Student: The target is a bacterial SRPBCC domain-containing protein: MPHRFQSTEVELFEFLLEDEFEFNVPASAVWRALTTEIGQWWKAPYTLLSDTTEVRLEPTVGGRFMESCGGEDGALLGLVTEVVTERLIRIRILRPRAGVFPHEVCFTIDRPSEESSLLKLRHESWLKRGEHAEISKHSILTTWQSVLDDRLRKYLSSGGQTGA

The starting minibinder is: MSRKHKTIAEEVVEMFFESYDENPDEYTEKELAEKVLDWILNEGKELLEAKGWGELYKHNDFYTIEEFVELWKEARR

The predicted pose of the binder on its target:
Amino acid sequence: MPHRFQSTEVELFEFLLEDEFEFNVPASAVWRALTTEIGQWWKAPYTLLSDTTEVRLEPTVGGRFMESCGGEDGALLGLVTEVVTERLIRIRILRPRAGVFPHEVCFTIDRPSEESSLLKLRHESWLKRGEHAEISKHSILTTWQSVLDDRLRKYLSSGGQTGA
Amino acid sequence: MSRKHKTIAEEVVEMFFESYDENPDEYTEKELAEKVLDWILNEGKELLEAKGWGELYKHNDFYTIEEFVELWKEARR
Repeated sequence: MPHRFQSTEVELFEFLLEDEFEFNVPASAVWRALTTEIGQWWKAPYTLLSDTTEVRLEPTVGGRFMESCGGEDGALLGLVTEVVTERLIRIRILRPRAGVFPHEVCFTIDRPSEESSLLKLRHESWLKRGEHAEISKHSILTTWQSVLDDRLRKYLSSGGQTGA
Repeated sequence: MSRKHKTIAEEVVEMFFESYDENPDEYTEKELAEKVLDWILNEGKELLEAKGWGELYKHNDFYTIEEFVELWKEARR
């Protein structure tokens, strides 16, 4: 027997975003940039926390997608659910948003040649139906384009940072 | 000492309210979200650039603005 119901109906709908980004570097370089080197280029304002010092993505099943603020402080963003080294990493996002759950991100890397790569993004989420649904879709799209087609592209073009 | 880490969204909303002279409890979450979005694109632009967050106005869609405004109002109640 329910204690009390307050009827606030929030409808969810499935949102699927797929995009591709070509790079003039080998697939191995994209893999490293996305995983062990992600903290060198994925920075504010594309982080969740304002004081994140490093984003991390551990490329193993059960690995963490997280933000570190130093030591043990930070936020767990997701868990890696599938890895095929240099080819695929799938992440279940654990930070719910209004009307968004479950949320999944999958990166795949195709190798059209030894010196080039094709990074494919698949973003799956459930969005809250309402006045701001189109704004949410646009924000997700433009964020991924800024992160991958600008930040990642600049990092890879610089040869993956000096000293790396 | 508190070890709370604020989200970028929380800090943006706080910056908005520091510069805004109206009572946020007089508005709905939707109305506040719209005001924050407008602020990001206009009056807040220089502050965000100074903080290194200038790219926020390029998106003009904080897809979680309504969520963090709701959280902010809840924390004040």

All structures and outcomes here are computed, and none has been checked by experiment.

How does the His5→Ile/Tyr63→Asn/Glu67→Leu mutant bind compared with the starting baseline?

Tutor: It is predicted to bind more weakly. In the binder's opening loop, Ile5 still meets target Leu49 and Asp73 but cannot make histidine's hydrogen bond to Asp51. In helix 4, Asn63 trades target Arg97 for Ile135, and Leu67 leaves Ala98. The binder shifts, and its Lys30 loses a salt bridge to target Glu131.

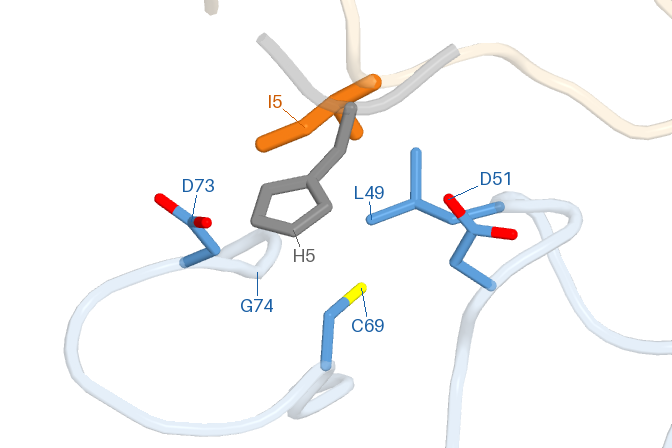
His5→Ile near target Leu49, Asp51, Cys69 and Asp73, with the old side chain gray, the new one orange and target residues blue. Each close-up shows one of several predicted models, with close polar atoms joined by dashes; the text goes by what most predictions agree on, which may be fewer bonds.

Student: Is Leu56→Val/His59→Asn/Tyr63→Phe beneficial?

Tutor: No, it is predicted to be detrimental, with no reliable placement on the target. In the baseline, loop residues Leu56 and His59 rest against target Pro45 and Tyr46, while Tyr63 hydrogen-bonds to Arg97. Shorter side chains and a missing hydroxyl could weaken all these contacts.

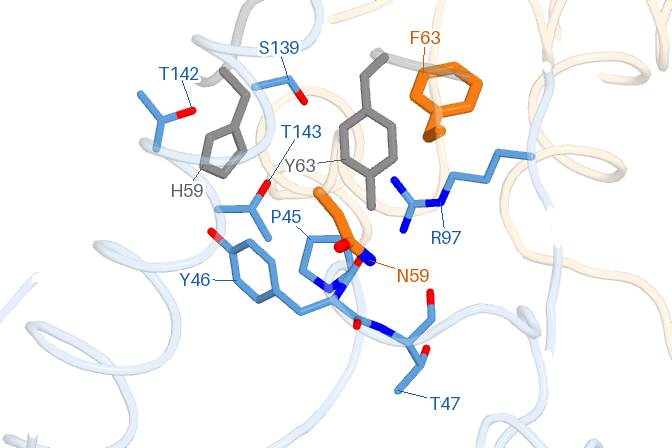
His59→Asn and Tyr63→Phe overlaid on the baseline pose, near target Tyr46 and Arg97.

Student: Does Gly52→Val/His59→Tyr/Glu67→Phe make the binder stickier?

Tutor: No, far less sticky in the prediction, and its position is uncertain. Each edit adds bulk: at Gly52 in the loop near target Pro45, at His59 against Tyr46, and at Glu67 against Ala98. Crowding or lost glycine flexibility might be responsible.

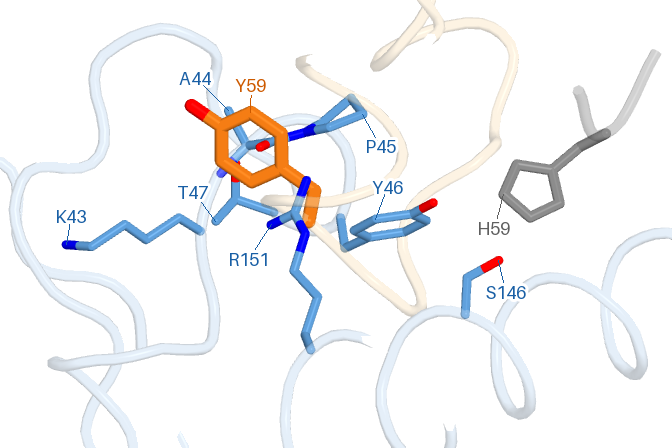
His59→Tyr overlaid on the baseline pose, near target Pro45 and Tyr46.

Student: What is the effect of Glu11→Trp/Leu56→Phe?

Tutor: Strongly unfavourable: predicted binding suffers, and no dependable complex emerges. Glu11 in helix 1 hydrogen-bonds to target Ser50, and tryptophan cannot replace its carboxylate as an acceptor. Phenylalanine may also fit Pro45 less well than leucine does.

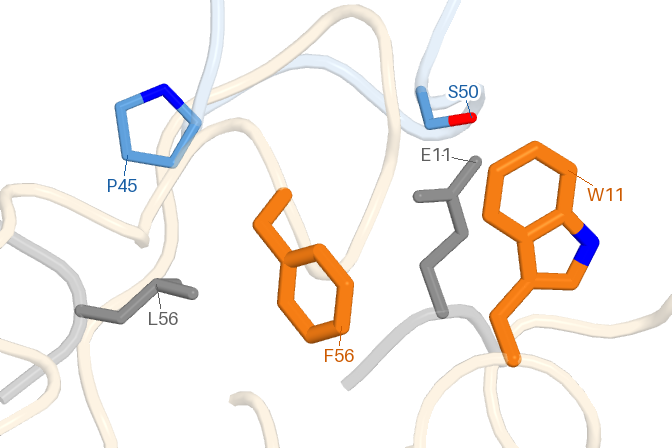
Glu11→Trp/Leu56→Phe overlaid on the baseline pose, near target Pro45 and Ser50.

Student: How does Thr7→Tyr/Glu34→Lys/Glu55→Met compare?

Tutor: It is expected to bind far more weakly, without a trustworthy pose. Loop residue Thr7 lies against target Leu48, where a ring may be too large. Methionine cannot reproduce loop residue Glu55's salt bridge to target Arg151, and is a poor partner for Tyr46's hydroxyl. Glu34 in helix 2 has no consistent contact to lose.

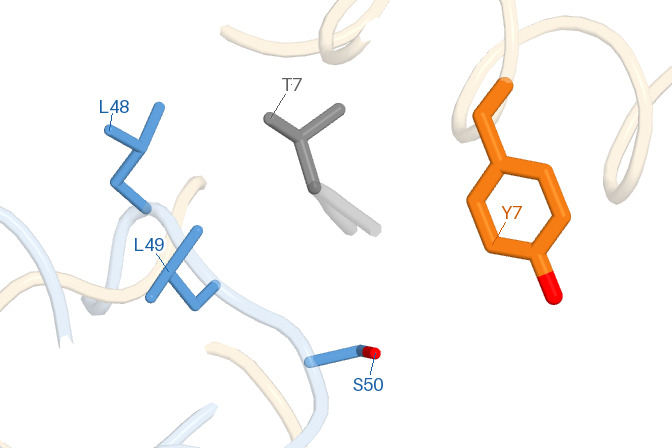
Thr7→Tyr overlaid on the baseline pose, near target Leu48, Leu49 and Ser50.

Student: Does Glu11→Ile/Leu56→Lys/Asp61→Thr help?

Tutor: No, it is predicted to be very harmful, and the binder finds no convincing position. Ile11 cannot hydrogen-bond to target Ser50 through its side chain, and Lys56 brings charge to the nonpolar contact with Pro45. Loop residue Asp61 only grazes target Ser139 in this baseline.

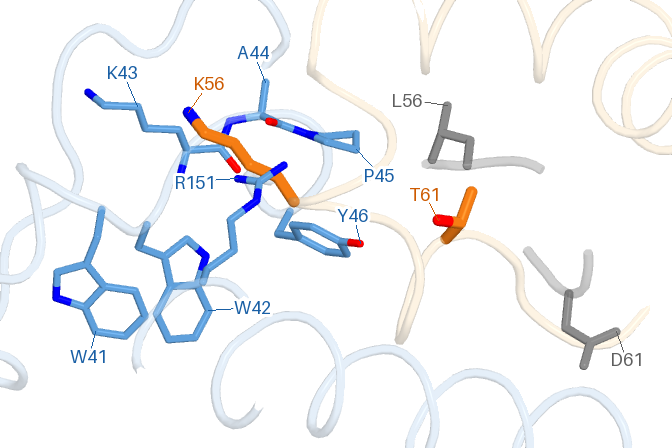
Asp61→Thr and Leu56→Lys overlaid on the baseline pose, with target Pro45, Tyr46 and Arg151.

Student: Is Thr7→Met/Glu11→Met any stickier?

Tutor: No, it is modelled as much less sticky, with the pose unresolved. Long nonpolar chains replace both the compact threonine beside target Leu48 and the carboxylate bonded to Ser50. Either could disturb the neighbouring backbone hydrogen bonds, from binder Lys6 to Ser50 and from binder Ile8 to Leu48.

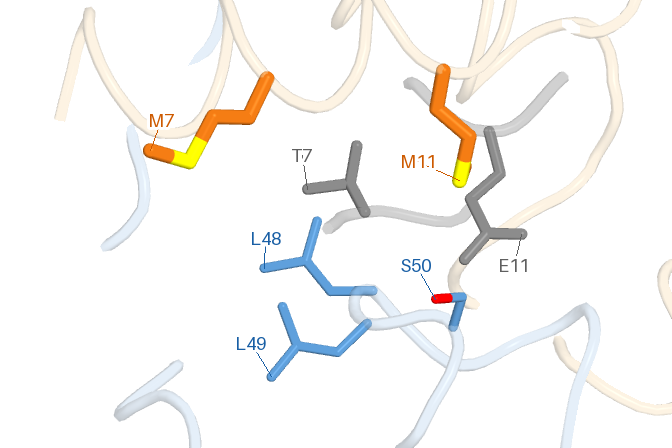
Thr7→Met/Glu11→Met overlaid on the baseline pose, near target Leu48 and Ser50.

Student: What does Glu29→Asp/Asn60→Leu do?

Tutor: Predicted binding improves greatly, and this becomes the baseline. Position 29 in helix 2 stays clear of the target, and loop position 60 merely brushes Ser139 instead of His138. The gains lie elsewhere: binder Glu34 meets target His132, Asp61 meets Ser136, and Tyr63 meets Lys128. The edits may reposition these residues, but neither can be credited alone.

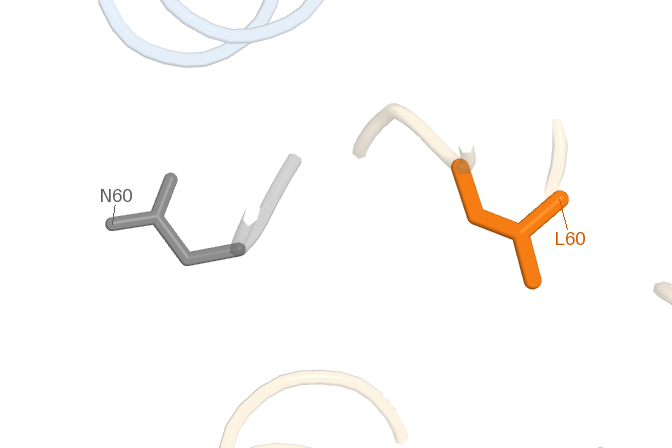
Asn60→Leu with the old binder overlaid on the new pose and no target residue close enough to draw.

Student: How does Leu56→Ile/Tyr63→Asp bind?

Tutor: More weakly than the new baseline, by prediction. Isoleucine branches nearer the backbone and hardly reaches target Pro45, suggesting that shape matters as well as hydrophobicity. Asp63 stays against target Lys128 but loses the ring's contact with His132.

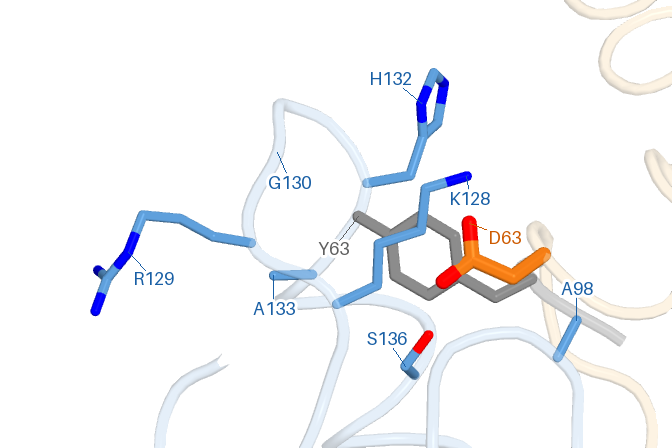
Tyr63→Asp near target Lys128, His132 and Ser136.

Student: Can Leu41→Glu/Tyr63→Phe be called beneficial?

Tutor: No, the prediction is detrimental. Phe63 keeps target His132 but exchanges Lys128 for Ala98, while binder Ile8 gains Leu49. Position 41 in helix 2 has no lasting target contact either way. The cost could come from the lost hydroxyl or from charge disturbing the binder's fold.

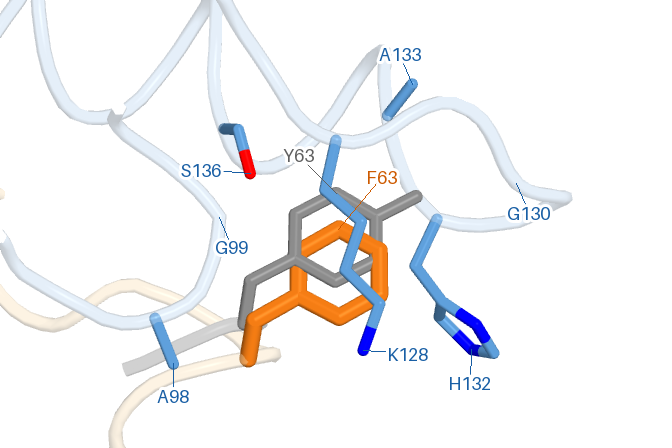
Tyr63→Phe near target Ala98, Lys128 and His132.

Student: Does Val36→Thr/Leu47→Glu/Phe68→Glu make it stickier?

Tutor: Yes, it is predicted to be stickier, and these edits are carried forward too. They make positions in helices 2, 3 and 4 more polar. None has a consistent target contact before or after, so direct contacts do not explain the gain.

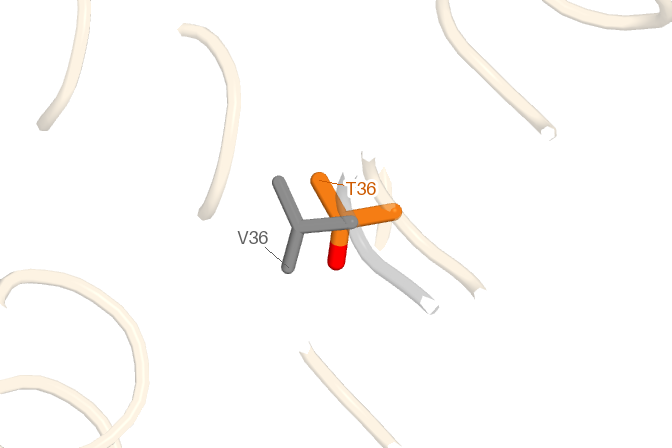
Val36→Thr, with no target residue close enough to draw.

Student: What is the effect of His59→Tyr/Asp61→Gly?

Tutor: Very unfavourable for predicted binding. In this baseline, His59 hydrogen-bonds to target Thr143 and, through its backbone, to Ser139. Tyr59 still touches Tyr46 and Thr143 but swaps those bonds for one to Pro45's backbone. Gly61 gives up the salt bridge Asp61 now makes with target Arg97, and binder Lys58 loses its backbone bond to Thr142.

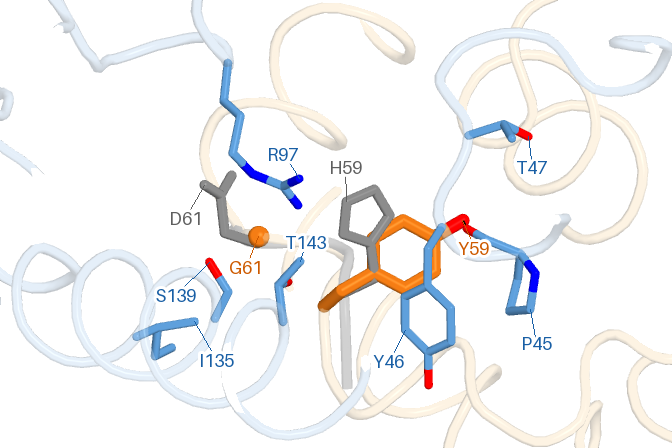
His59→Tyr/Asp61→Gly near target Pro45, Tyr46, Arg97 and Thr143.

Student: How does Glu55→Asp/Asp61→Leu compare?

Tutor: It is computed to bind more weakly. Aspartate keeps the charge at 55 but is a carbon shorter, and here it loses the bonds to target Tyr46 and Arg151. Leu61 still touches target Arg97 and Ser136 but cannot form a salt bridge.

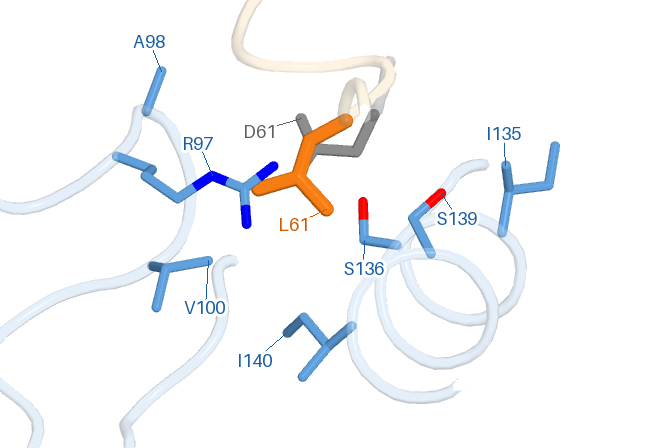
Asp61→Leu near target Arg97 and Ser136.

Student: Is Arg3→Lys/Glu55→Asp/Phe62→Met beneficial?

Tutor: No, it is expected to be detrimental. This time Asp55 keeps the salt bridge to target Arg151, but again misses the hydrogen bond to Tyr46, so glutamate's reach seems useful. Met62 in helix 4 retains phenylalanine's contacts with target His132 and Ile135, and position 3 near the binder's start remains unengaged. Binder Asp61 also slips off Ser136.

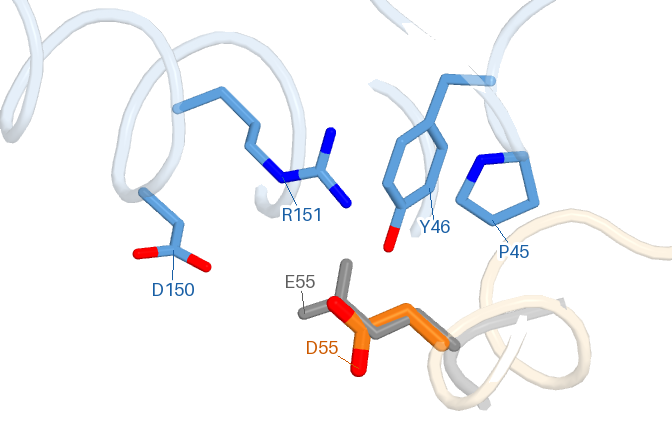
Glu55→Asp near target Tyr46, Asp150 and Arg151.

Student: Does Asp61→Leu/Tyr63→Asp add stickiness?

Tutor: No, predicted stickiness falls. Asp63 gains a salt bridge to target Lys128, but gives up tyrosine's contacts with Ala98, His132 and Ser136 and its hydrogen bonds to the backbone of His132 and Ala133. Leu61 forfeits the Arg97 bridge, while binder Glu55 and Leu56 loosen from target Tyr46 and Pro45. The new charge pair apparently cannot make up for all this.

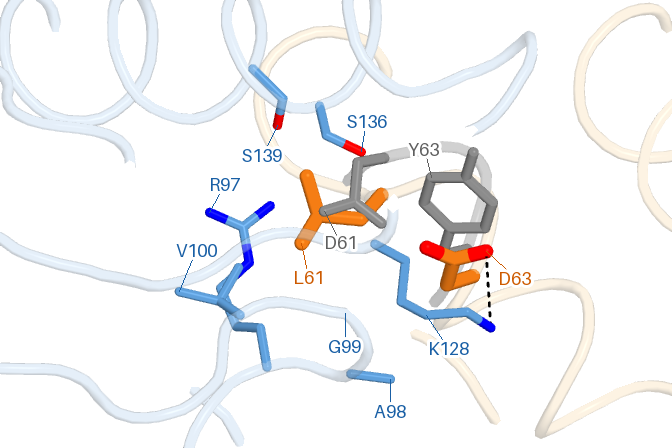
Tyr63→Asp and Asp61→Leu near target Arg97, Lys128 and Ser136.

Student: How does His5→Phe/Glu11→Asp/His59→Asn affect binding?

Tutor: Predicted binding suffers badly. The binder moves, none of the edited residues holds a regular contact, and its Glu55 leaves target Tyr46. Phenylalanine lacks the ring nitrogens for bonding to target Asp51, and the shorter Asp11 and Asn59 may fall short of Ser50 and Thr143.

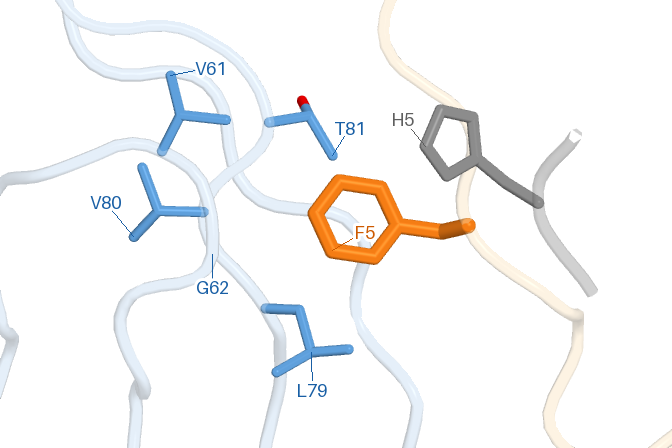
His5→Phe with the old binder overlaid on the new pose, near target Val61, Leu79 and Val80.

Student: How does Thr7→Leu/Glu34→Gln bind?

Tutor: Far more weakly in the prediction, with no credible docking. Glu34 now hydrogen-bonds to target His132; glutamine could in principle do likewise while easing repulsion from Glu131. Suspicion therefore falls on the larger side chain beside target Leu48, though the edits are not tested separately.

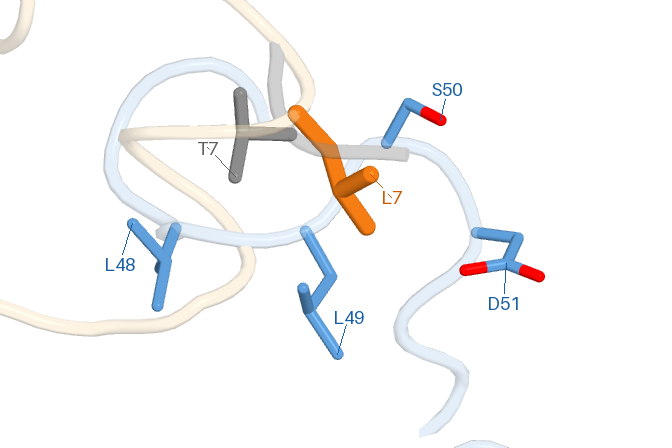
Thr7→Leu overlaid on the baseline pose, near target Leu48, Leu49 and Ser50.

Student: Does Leu37→Asp/Lys58→His benefit binding?

Tutor: No, it is predicted to hurt. Loop residue His58 keeps the backbone hydrogen bond to target Thr142 but loses that to Thr143, while binder Leu60 gains one to Ser139. That small exchange explains little. Asp37 makes no regular target contact, but might destabilise helix 2.

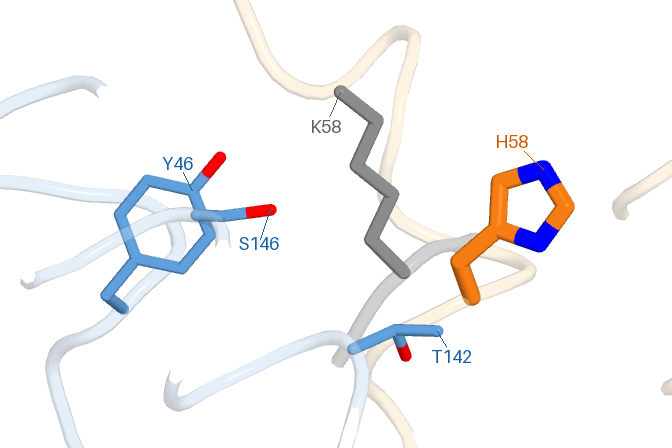
Lys58→His near target Tyr46, Thr142 and Ser146.

Student: Which design is best overall?

Tutor: The one carrying Glu29→Asp/Val36→Thr/Leu47→Glu/Asn60→Leu/Phe68→Glu, which has a confidently modelled interface and is predicted to bind far better than the start: MSRKHKTIAEEVVEMFFESYDENPDEYTDKELAEKTLDWILNEGKEELEAKGWGELYKHLDFYTIEEEVELWKEARR

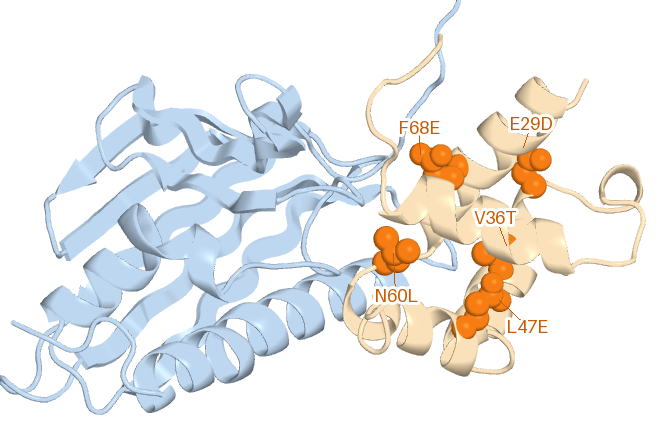
The final complex, with the target pale blue, the binder pale orange and side chains that differ from the start as orange spheres.

Student: What does this target want from a binder?

Tutor: Since the edits come in groups, preferences at single positions are inferences. Along the target's Pro45 to Asp51 loop, the predictions favor backbone pairing through binder Lys6 and Ile8, a polar ring at 5 for Asp51, a compact threonine at 7, and glutamate at 11 for Ser50. Binder Lys4 adds a salt bridge to target Asp73, and nonpolar Trp53 and Leu56 cover Pro45.

Further along, they favor glutamate's length and charge at 55 for target Tyr46 and Arg151, histidine at 59 for Tyr46 and Thr143, and aspartate at 61 for Arg97. Binder Lys58 bonds through its backbone to Thr142 and Thr143. Around target His132, they favor binder Glu34, Phe62 and Tyr63, which offers both a broad ring and a hydroxyl.

Avoid enlarging position 7, reshaping Leu56, shortening or neutralising the acids at 11, 55 and 61, and replacing His5, His59 or Tyr63. The predicted gains come from leaving these contacts intact and editing positions at the edge of the interface or away from it.